The target was a DUF5666 domain-containing protein from a Gemmatimonadales bacterium, possibly represented by a single domain.

Target sequence: MSKLLIGAGVLTGALHHGWADYDSDRAFTLEGTIRKVEYVNPHVLVQVRPAADTTRIWLAVLAPPSRMTRRGLPQDSVRVGQSATLYGYPHREHSDEMRTERITIGDRTTELR

The site lay across several strands and their adjoining loops, mixing charged and nonpolar side chains. The binder was an antibody Fv.

Starting sequences: VH: QVQLVQSGAEVKKPGESVKVSCKASGYTFNFFKIHWVRQAPGQGLEWMGWIYPGNGNTQYNEKFKGRVTITADKSTSTAYMELSSLRSEDTAVYYCARSPFTIDYWGQGTTVTVSS VL: DIQMTQSPSSLSASVGDRVTITCKASQNIYEDLAWYQQKPGKAPKLLISSATALRSGVPSRFSGSGSGTDFTLTISSLQPEDFATYFCQQDFTTPLTFGQGTKVEIK

Computed backbone of the complex, before any changes:
């Protein structure tokens, strides 16, 4: 039985697959230092070295550049060496990968969703 | 599980072109770069370039600029590398590989033999 | 272009030996160095990223150290499955460049 109701909102579900890979039931906070930044479409990526375990490296998926900029995080405000606190959801299958709902740099917290 | 599955071996003559495919699965294809790296027999690894499927941006090693074209088809999650004006020194295993920052997963490789 | 020079080019070792491989960059690459293992007929496998970060699933006998221009991969107690060629690679700037490789062979 493999009949799929393709027309019943499946296209909207397929267009949101980027969040479906992340477990919203296991929200968490990652504190660390930004090691690398790719400020490009479709999503800004940052590499974070956790303060609690410097032998690990995390990949954090942020928002598209246009949303980042609109919310006050243009390219030059997200830099290598900054301390950051990231709140979001771990990837369901890949270790040390997250999708980020909000990020704090300095005393400024920015919503990315 | 991340997988990169490449097309089969190719035998070519000098002056021809080759196009190698790399089908990705197990992750969001648009989020990460696909690199192409080759390894001639008994030699080290040589980076050829990358594509960012999500925005179509590419960067090429200048050594290959003008002969290599890297493309991606988002609808099939497949990257392609085409090398033109083949020479015997282009005989190598060609790998695709993905990176978010560091290359972390590699395809199985595609042997391209250019024989005179 | 950033040249990556590995040493030694080959070495012979026995199971249980401590193995050290060095990699030197022609300019400062900070911590932007990866180590790969490659077995004959196979694609490279990522062992270590960012000079010291052990990839998930890689045995803890592998470790990386260094920064700037001088980097080291260490295998604390060599196992039969570790006989392979090892490459360093800088990911600081394009073109991405690899060391020439270090072949680790059974003594």
């Amino acid at each position: 039985m493999s009949k799929l109701l393709i027309g019943a909102g499946v296209l909207t579900g397929a267009l949101h697959h980027g969040w479906a890979d992340y477990d919203s039931d296991r929200a968490f906070t990652l504190e660390g230092t930004i090691r690398k930044v790719e400020y490009v479409n479709p999503h800004v990526l940052v590499q974070v070295r956790p303060a609690a375990d410097t032998t690990r490296i995390w990949l954090a998926v942020l928002a598209p550049p246009s949303r980042m900029t609109r919310r006050g995080l243009p390219q030059d405000s997200v830099r290598v060496g900054q301390s950051a606190t990231l709140y979001g959801y771990p990837h369901r299958e890949h270790s040390d990968e997250m999708r980020t709902e909000r990020i704090t740099i300095g005393d400024r917290t920015t919503e990315l969703r | 599980q991340v997988q990169l599955v490449q097309s089969g071996a190719e035998v070519k003559k000098p002056g021809e072109s080759v196009k190698v495919s790399c089908k990705a699965s197990g992750y969001t294809f648009n989020f990460f770069k696909i690199h192409w790296v080759r390894q001639a027999p008994g030699q080290g690894l040589e980076w050829m370039g990358w594509i960012y499927p999500g925005n179509g941006n590419t960067q090429y090693n200048e050594k290959f600029k003008g002969r290599v074209t890297i493309t991606a088809d988002k609808s099939t999650s497949t990257a392609y590398m085409e090398l033109s004006s083949l020479r015997s020194e282009d005989t190598a295993v060609y790998y695709c590989a993905r990176s978010p920052f560091t290359i972390d997963y590699w395809g199985q490789g595609t042997t391209v033999t250019v024989s005179s | 272009d950033i040249q990556m020079t590995q040493s030694p080019s080959s070495l012979s070792a026995s199971v249980g030996d401590r193995v050290t491989i060095t990699c030197k960059a022609s300019q400062n690459i900070y911590e932007d160095l990866a180590w790969y293992q490659q077995k004959p007929g196979k694609a490279p496998k990522l062992l270590i990223s960012s000079a010291t970060a052990l990839r998930s699933g890689v045995p803890s006998r592998f470790s990386g150290s260094g920064s700037g221009t001088d980097f080291t991969l260490t295998i604390s107690s060599l196992q039969p499955e570790d006989f392979a060629t090892y490459f360093c690679q800088q990911d600081f700037t394009t073109p991405l460049t690899f060391g020439q490789g270090t072949k680790v062979e059974i003594k």

All structures and effects described here were computed predictions, not measurements. Binder residues are marked VH or VL, and numbering runs sequentially along each chain rather than following an antibody scheme.

At the start, VH Phe101 in CDR-H3 lay against the target's strands, with VH Phe32 and VH Pro100 sharing target Leu59. Around them, salt bridges joined VH Lys33 to target Glu38, VL Glu31 to target Arg35 and Arg49, and VL Asp32 and VL Asp91 to target Lys36.

The first variant changed VH Tyr52 to Arg and VH Gly54 to Phe in CDR-H2. The tyrosine had rested on target Val40, while the glycine only grazed target Pro42. The pair was predicted to improve binding and became the parent, the design on which further swaps were made. The arginine kept the Val40 contact and formed a salt bridge with target Glu38, and the phenylalanine covered target Asn41 and Pro42. Hydrogen bonds from VH Asn55 to target Asn41 and VL Asp91 to target Lys36 were lost. The added charge pairing and packing probably outweighed this, though neither swap was tested alone.

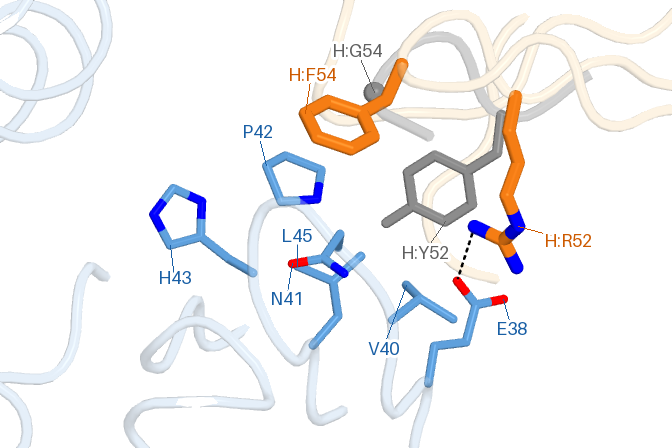
VH Tyr52 to Arg and VH Gly54 to Phe near target Glu38, Val40, Asn41 and Pro42, with old side chains gray, new ones orange and target residues blue. Dashes in these pictures mark polar contacts in a single prediction; the description keeps to bonds found in a majority of the models.

The next variant combined VH Tyr27 to Trp, VH Phe101 to Ser and VL Thr52 to Ser. The tyrosine had brushed target His94, the threonine had hydrogen-bonded to target Arg49, and the phenylalanine had spanned target Lys36 to Glu38, Leu45 to Gln47, and Leu59. By the model, this variant was far less likely to bind. It could not be placed reliably, so its contacts were unknown. Loss of the central aromatic ring was a plausible cause, although the other swaps may have contributed.

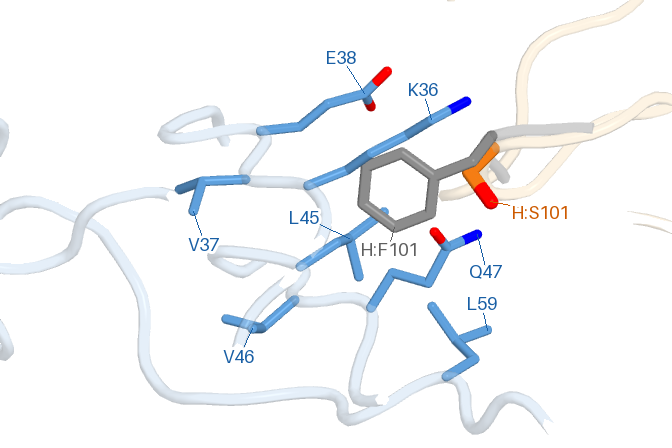
VH Phe101 to Ser, overlaid on the parent's pose, with target Lys36, Glu38, Leu45, Gln47 and Leu59.

VH Phe31 to Tyr was then paired with VL Asp91 to Ser. The phenylalanine had sat against target Pro42 and His43, and the aspartate had paired with target Lys36. Predicted binding was about the same, and the parent was kept. The tyrosine retained the ring's contacts, reached target Val61 and hydrogen-bonded to target Arg99, while the serine hardly met Lys36. A gain at one position may have offset the lost salt bridge at the other.

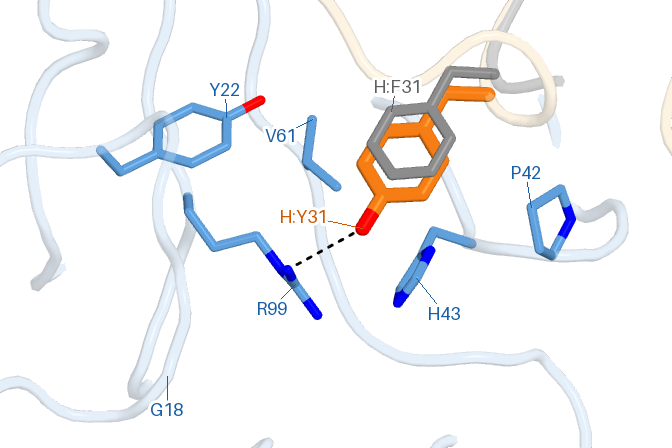
VH Phe31 to Tyr beside target Pro42, His43, Val61 and Arg99.

A single swap, VH Arg52 to Pro, replaced the side chain that engaged target Glu38 and Val40. The modelled interface deteriorated. Proline made no lasting contact with the target, suggesting that the arginine's reach and charge were useful, although proline may also have constrained the loop.

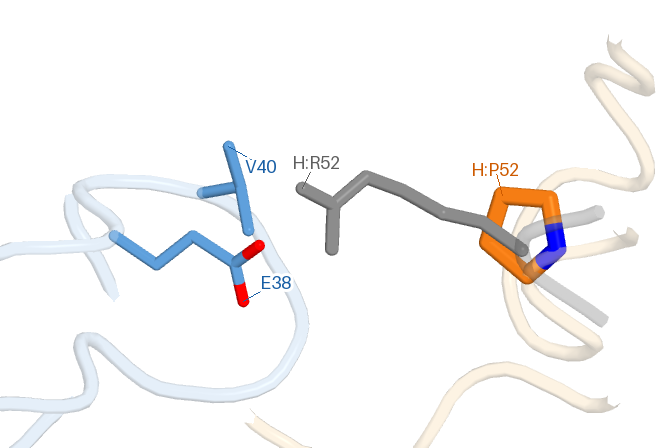
VH Arg52 to Pro with target Glu38 and Val40.

In CDR-H3, VH Pro100 to Ile altered a residue that leaned on target Leu59. This was predicted to weaken binding. Isoleucine touched target Leu45 as well as Leu59, but VH Phe32 lost its hold on both, and VH Gln1 lost a backbone hydrogen bond to target Glu93. The branched side chain seemed to displace a neighbour from surface that was already covered.

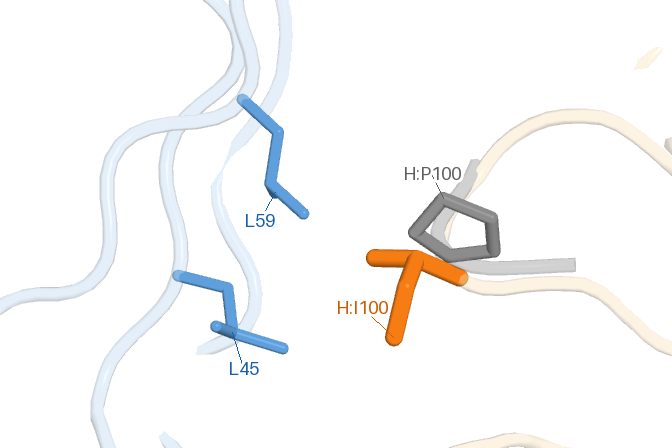
VH Pro100 to Ile beside target Leu45 and Leu59.

Another variant joined VH Pro100 to Ser with VL Glu31 to His, changing the residues that met target Leu59 and target Arg35 and Arg49, respectively. The combination was predicted to impair binding. The Fv adopted a different pose, in which the serine had no stable target contact and the histidine lay against target Thr55. Removing nonpolar packing and charge pairing together may have loosened the original orientation.

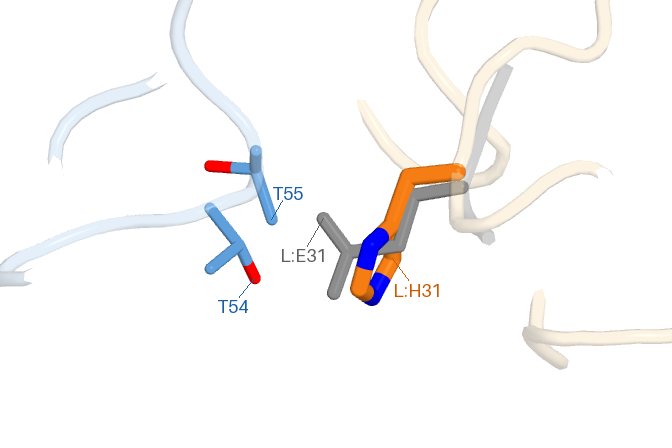
VL Glu31 to His near target Thr54 and Thr55, with the parent overlaid on the variant's pose.

VH Thr28 to Ile, VH Phe32 to Leu and VL Asp32 to Ala came next. The threonine had skimmed target Asp21, the phenylalanine had covered target Leu45 and Leu59, and the aspartate had formed a salt bridge with target Lys36. The model rated this variant less likely to bind. Only glancing contacts remained at these positions: isoleucine with target Gly18 and Asp21, leucine with Leu45, and alanine with Lys36. Reduced packing and the missing charge were both plausible causes.

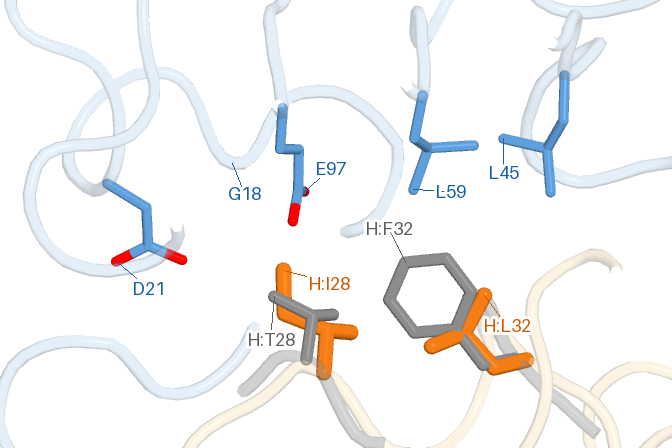
VH Thr28 to Ile and VH Phe32 to Leu with target Gly18, Asp21, Leu45 and Leu59.

VH Phe31 to Asn and VL Asp32 to His replaced the ring on target Pro42 and His43 and an acidic partner of target Lys36. The modelled interface deteriorated sharply. Asparagine only brushed target Pro42, His43 and Leu45, and histidine touched Lys36 without a salt bridge. VH Phe32 also parted from Leu45, and VL Glu31 lost its salt bridge to target Arg49. Weakening separate parts of the site at once probably explained the size of the effect.

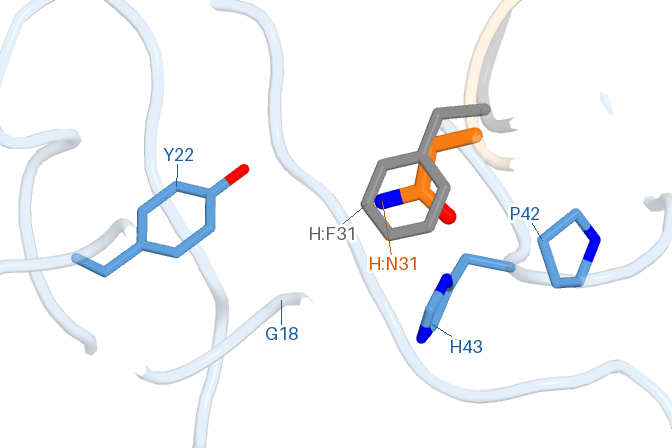
VH Phe31 to Asn near target Gly18, Tyr22, Pro42 and His43.

The following variant combined VH Arg52 to Pro, VH Pro100 to Ile and VL Thr52 to Ile. In the parent, the arginine met target Glu38 and Val40, the proline met target Leu59, and the threonine hydrogen-bonded to target Arg49. Together the swaps were predicted to weaken binding greatly. No dependable pose emerged. Each VH swap had been unfavorable alone, so their costs may have accumulated, perhaps with that of losing the threonine hydroxyl.

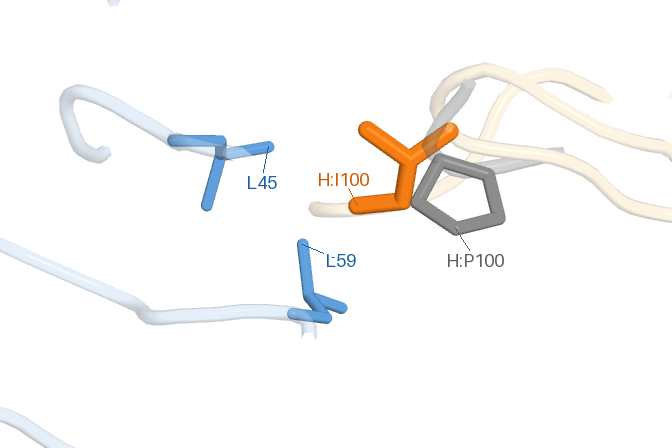
VH Pro100 to Ile with target Leu45 and Leu59.

VH Phe31 to Trp, made alone, enlarged the ring facing target Pro42 and His43. It was predicted to strengthen binding, and this variant became the parent. Tryptophan kept those contacts and extended to target Gly18, Tyr22, Val61 and Arg99. It apparently reached surface that phenylalanine had left uncovered.

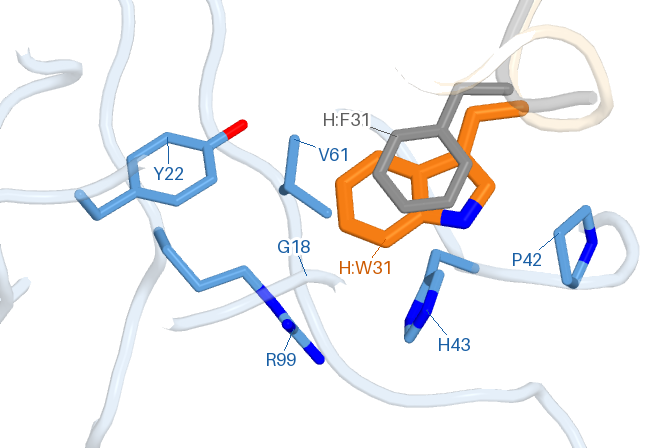
VH Phe31 to Trp among target Gly18, Tyr22, Pro42, His43, Val61 and Arg99.

VH Asn30 to Ile and VH Ile34 to Met were tried on this background. The asparagine had lightly touched target Pro42, whereas VH Ile34 had no persistent target contact. The modelled interface was essentially no better or worse, and neither swap was retained. VH Ile30 settled against Pro42, and VH Met34 stayed out of the interface. Extra packing on an already covered proline seemed to add little.

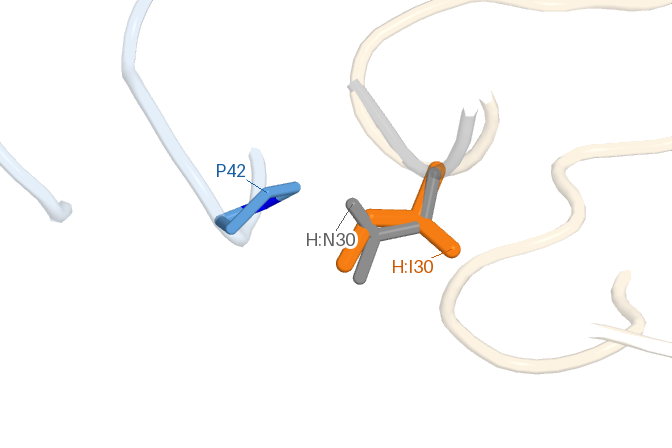
VH Asn30 to Ile beside target Pro42.

VH Phe101 to Trp was combined with VL Ala53 to Asp. The phenylalanine had occupied the central strand surface, including target Leu45 and Leu59, and the alanine had rested on target Arg56 and Ile57. The pair was predicted to impair binding severely. The pose was too uncertain for contacts to explain why. Tryptophan may have been too bulky, or aspartate poorly suited to lying against Ile57.

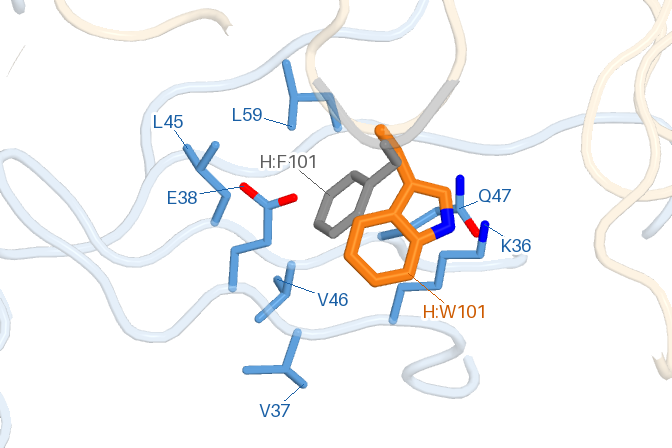
VH Phe101 to Trp, overlaid on the parent's pose, with target Lys36, Glu38, Leu45, Gln47 and Leu59.

A further variant carried VH Phe54 to Tyr, VL Ser50 to Met and VL Leu54 to Ser. The phenylalanine had covered target Asn41 and Pro42, VL Ser50 had hydrogen-bonded to target Gln47 and Arg49, and the leucine had shared a backbone hydrogen bond with target Thr55. The modelled interface improved, and all three swaps passed into the new parent. Methionine gave up the Gln47 hydrogen bond but lay along target Arg35, Lys36, Gln47 and Ile57, keeping the backbone bond to Arg49. The other swaps preserved their contacts, and VL Asp91 regained its backbone hydrogen bond to Lys36. The added packing offered a plausible explanation, but no swap's contribution was isolated.

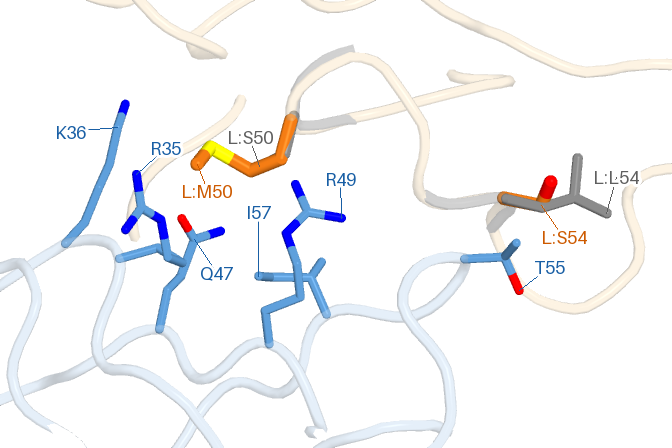
VL Ser50 to Met and VL Leu54 to Ser with target Arg35, Lys36, Gln47, Arg49, Thr55 and Ile57.

VH Tyr54 to His exchanged the ring over target Asn41 and Pro42. By the model, the variant was about as likely to bind, and tyrosine stayed. Histidine made the same contacts, suggesting that this loop accepted different flat rings.

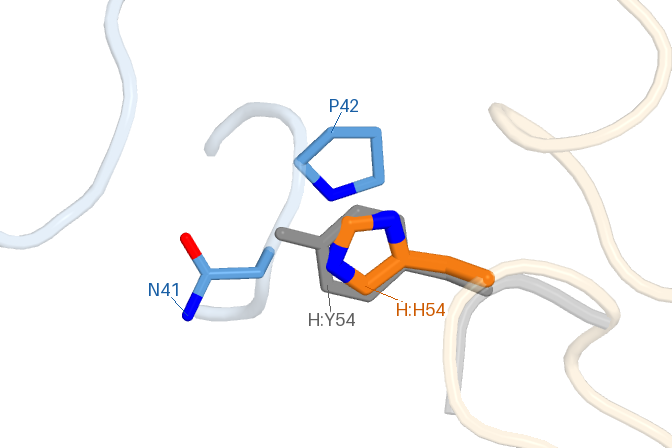
VH Tyr54 to His beside target Asn41 and Pro42.

VH Trp31 to Met replaced a ring that, in this parent, touched target Tyr22, Pro42, His43 and Val61. Predicted binding changed little, and tryptophan was kept. Methionine retained His43 and Val61, so nonpolar reach toward Val61 may have mattered more than aromaticity. Tyrosine had also reached Val61, but in a variant that lost a salt bridge.

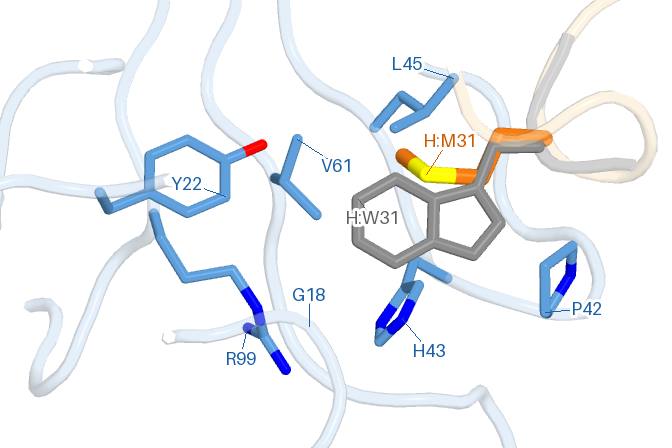
VH Trp31 to Met near target Tyr22, Pro42, His43 and Val61.

The best design overall carried Trp31, Arg52 and Tyr54 in VH and Met50 and Ser54 in VL. By the model, it was far more likely to bind than the starting Fv, and its interface was predicted with confidence.

Final sequences: VH: QVQLVQSGAEVKKPGESVKVSCKASGYTFNWFKIHWVRQAPGQGLEWMGWIRPYNGNTQYNEKFKGRVTITADKSTSTAYMELSSLRSEDTAVYYCARSPFTIDYWGQGTTVTVSS VL: DIQMTQSPSSLSASVGDRVTITCKASQNIYEDLAWYQQKPGKAPKLLISMATASRSGVPSRFSGSGSGTDFTLTISSLQPEDFATYFCQQDFTTPLTFGQGTKVEIK

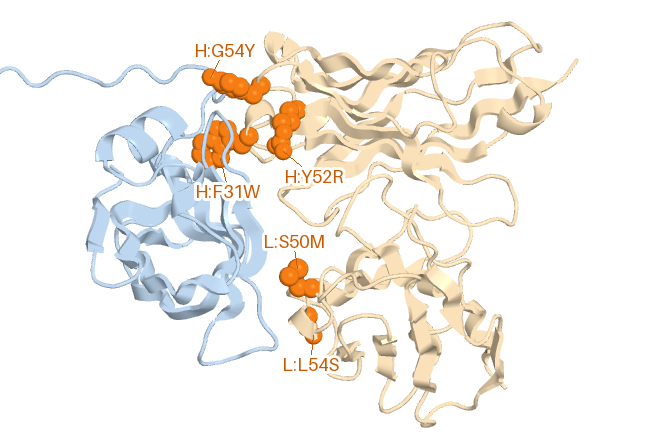
The whole final complex, with the target pale blue, the binder pale orange and side chains that differ from the start as orange spheres.

For this target, the predictions favored a nonpolar core of VH Phe101, Phe32 and Pro100 over target Leu45 and Leu59. Around it they favored complementary charges: VH Lys33 and Arg52 against target Glu38, VL Glu31 against target Arg35, and VL Asp32 and Asp91 against target Lys36. At the edges, the preferred designs had a far-reaching hydrophobic side chain at VH 31, a ring at VH 54 and methionine at VL 50, though the last two were introduced only alongside other swaps. The predictions argued against proline at VH 52 and against replacing VH Pro100. Less certainly, because the evidence came from combined swaps, they also disfavored resizing VH Phe101 or VH Phe32, placing a small polar residue at VH 31, adding an acid at VL 53, and removing the acids at VL 31 and VL 32.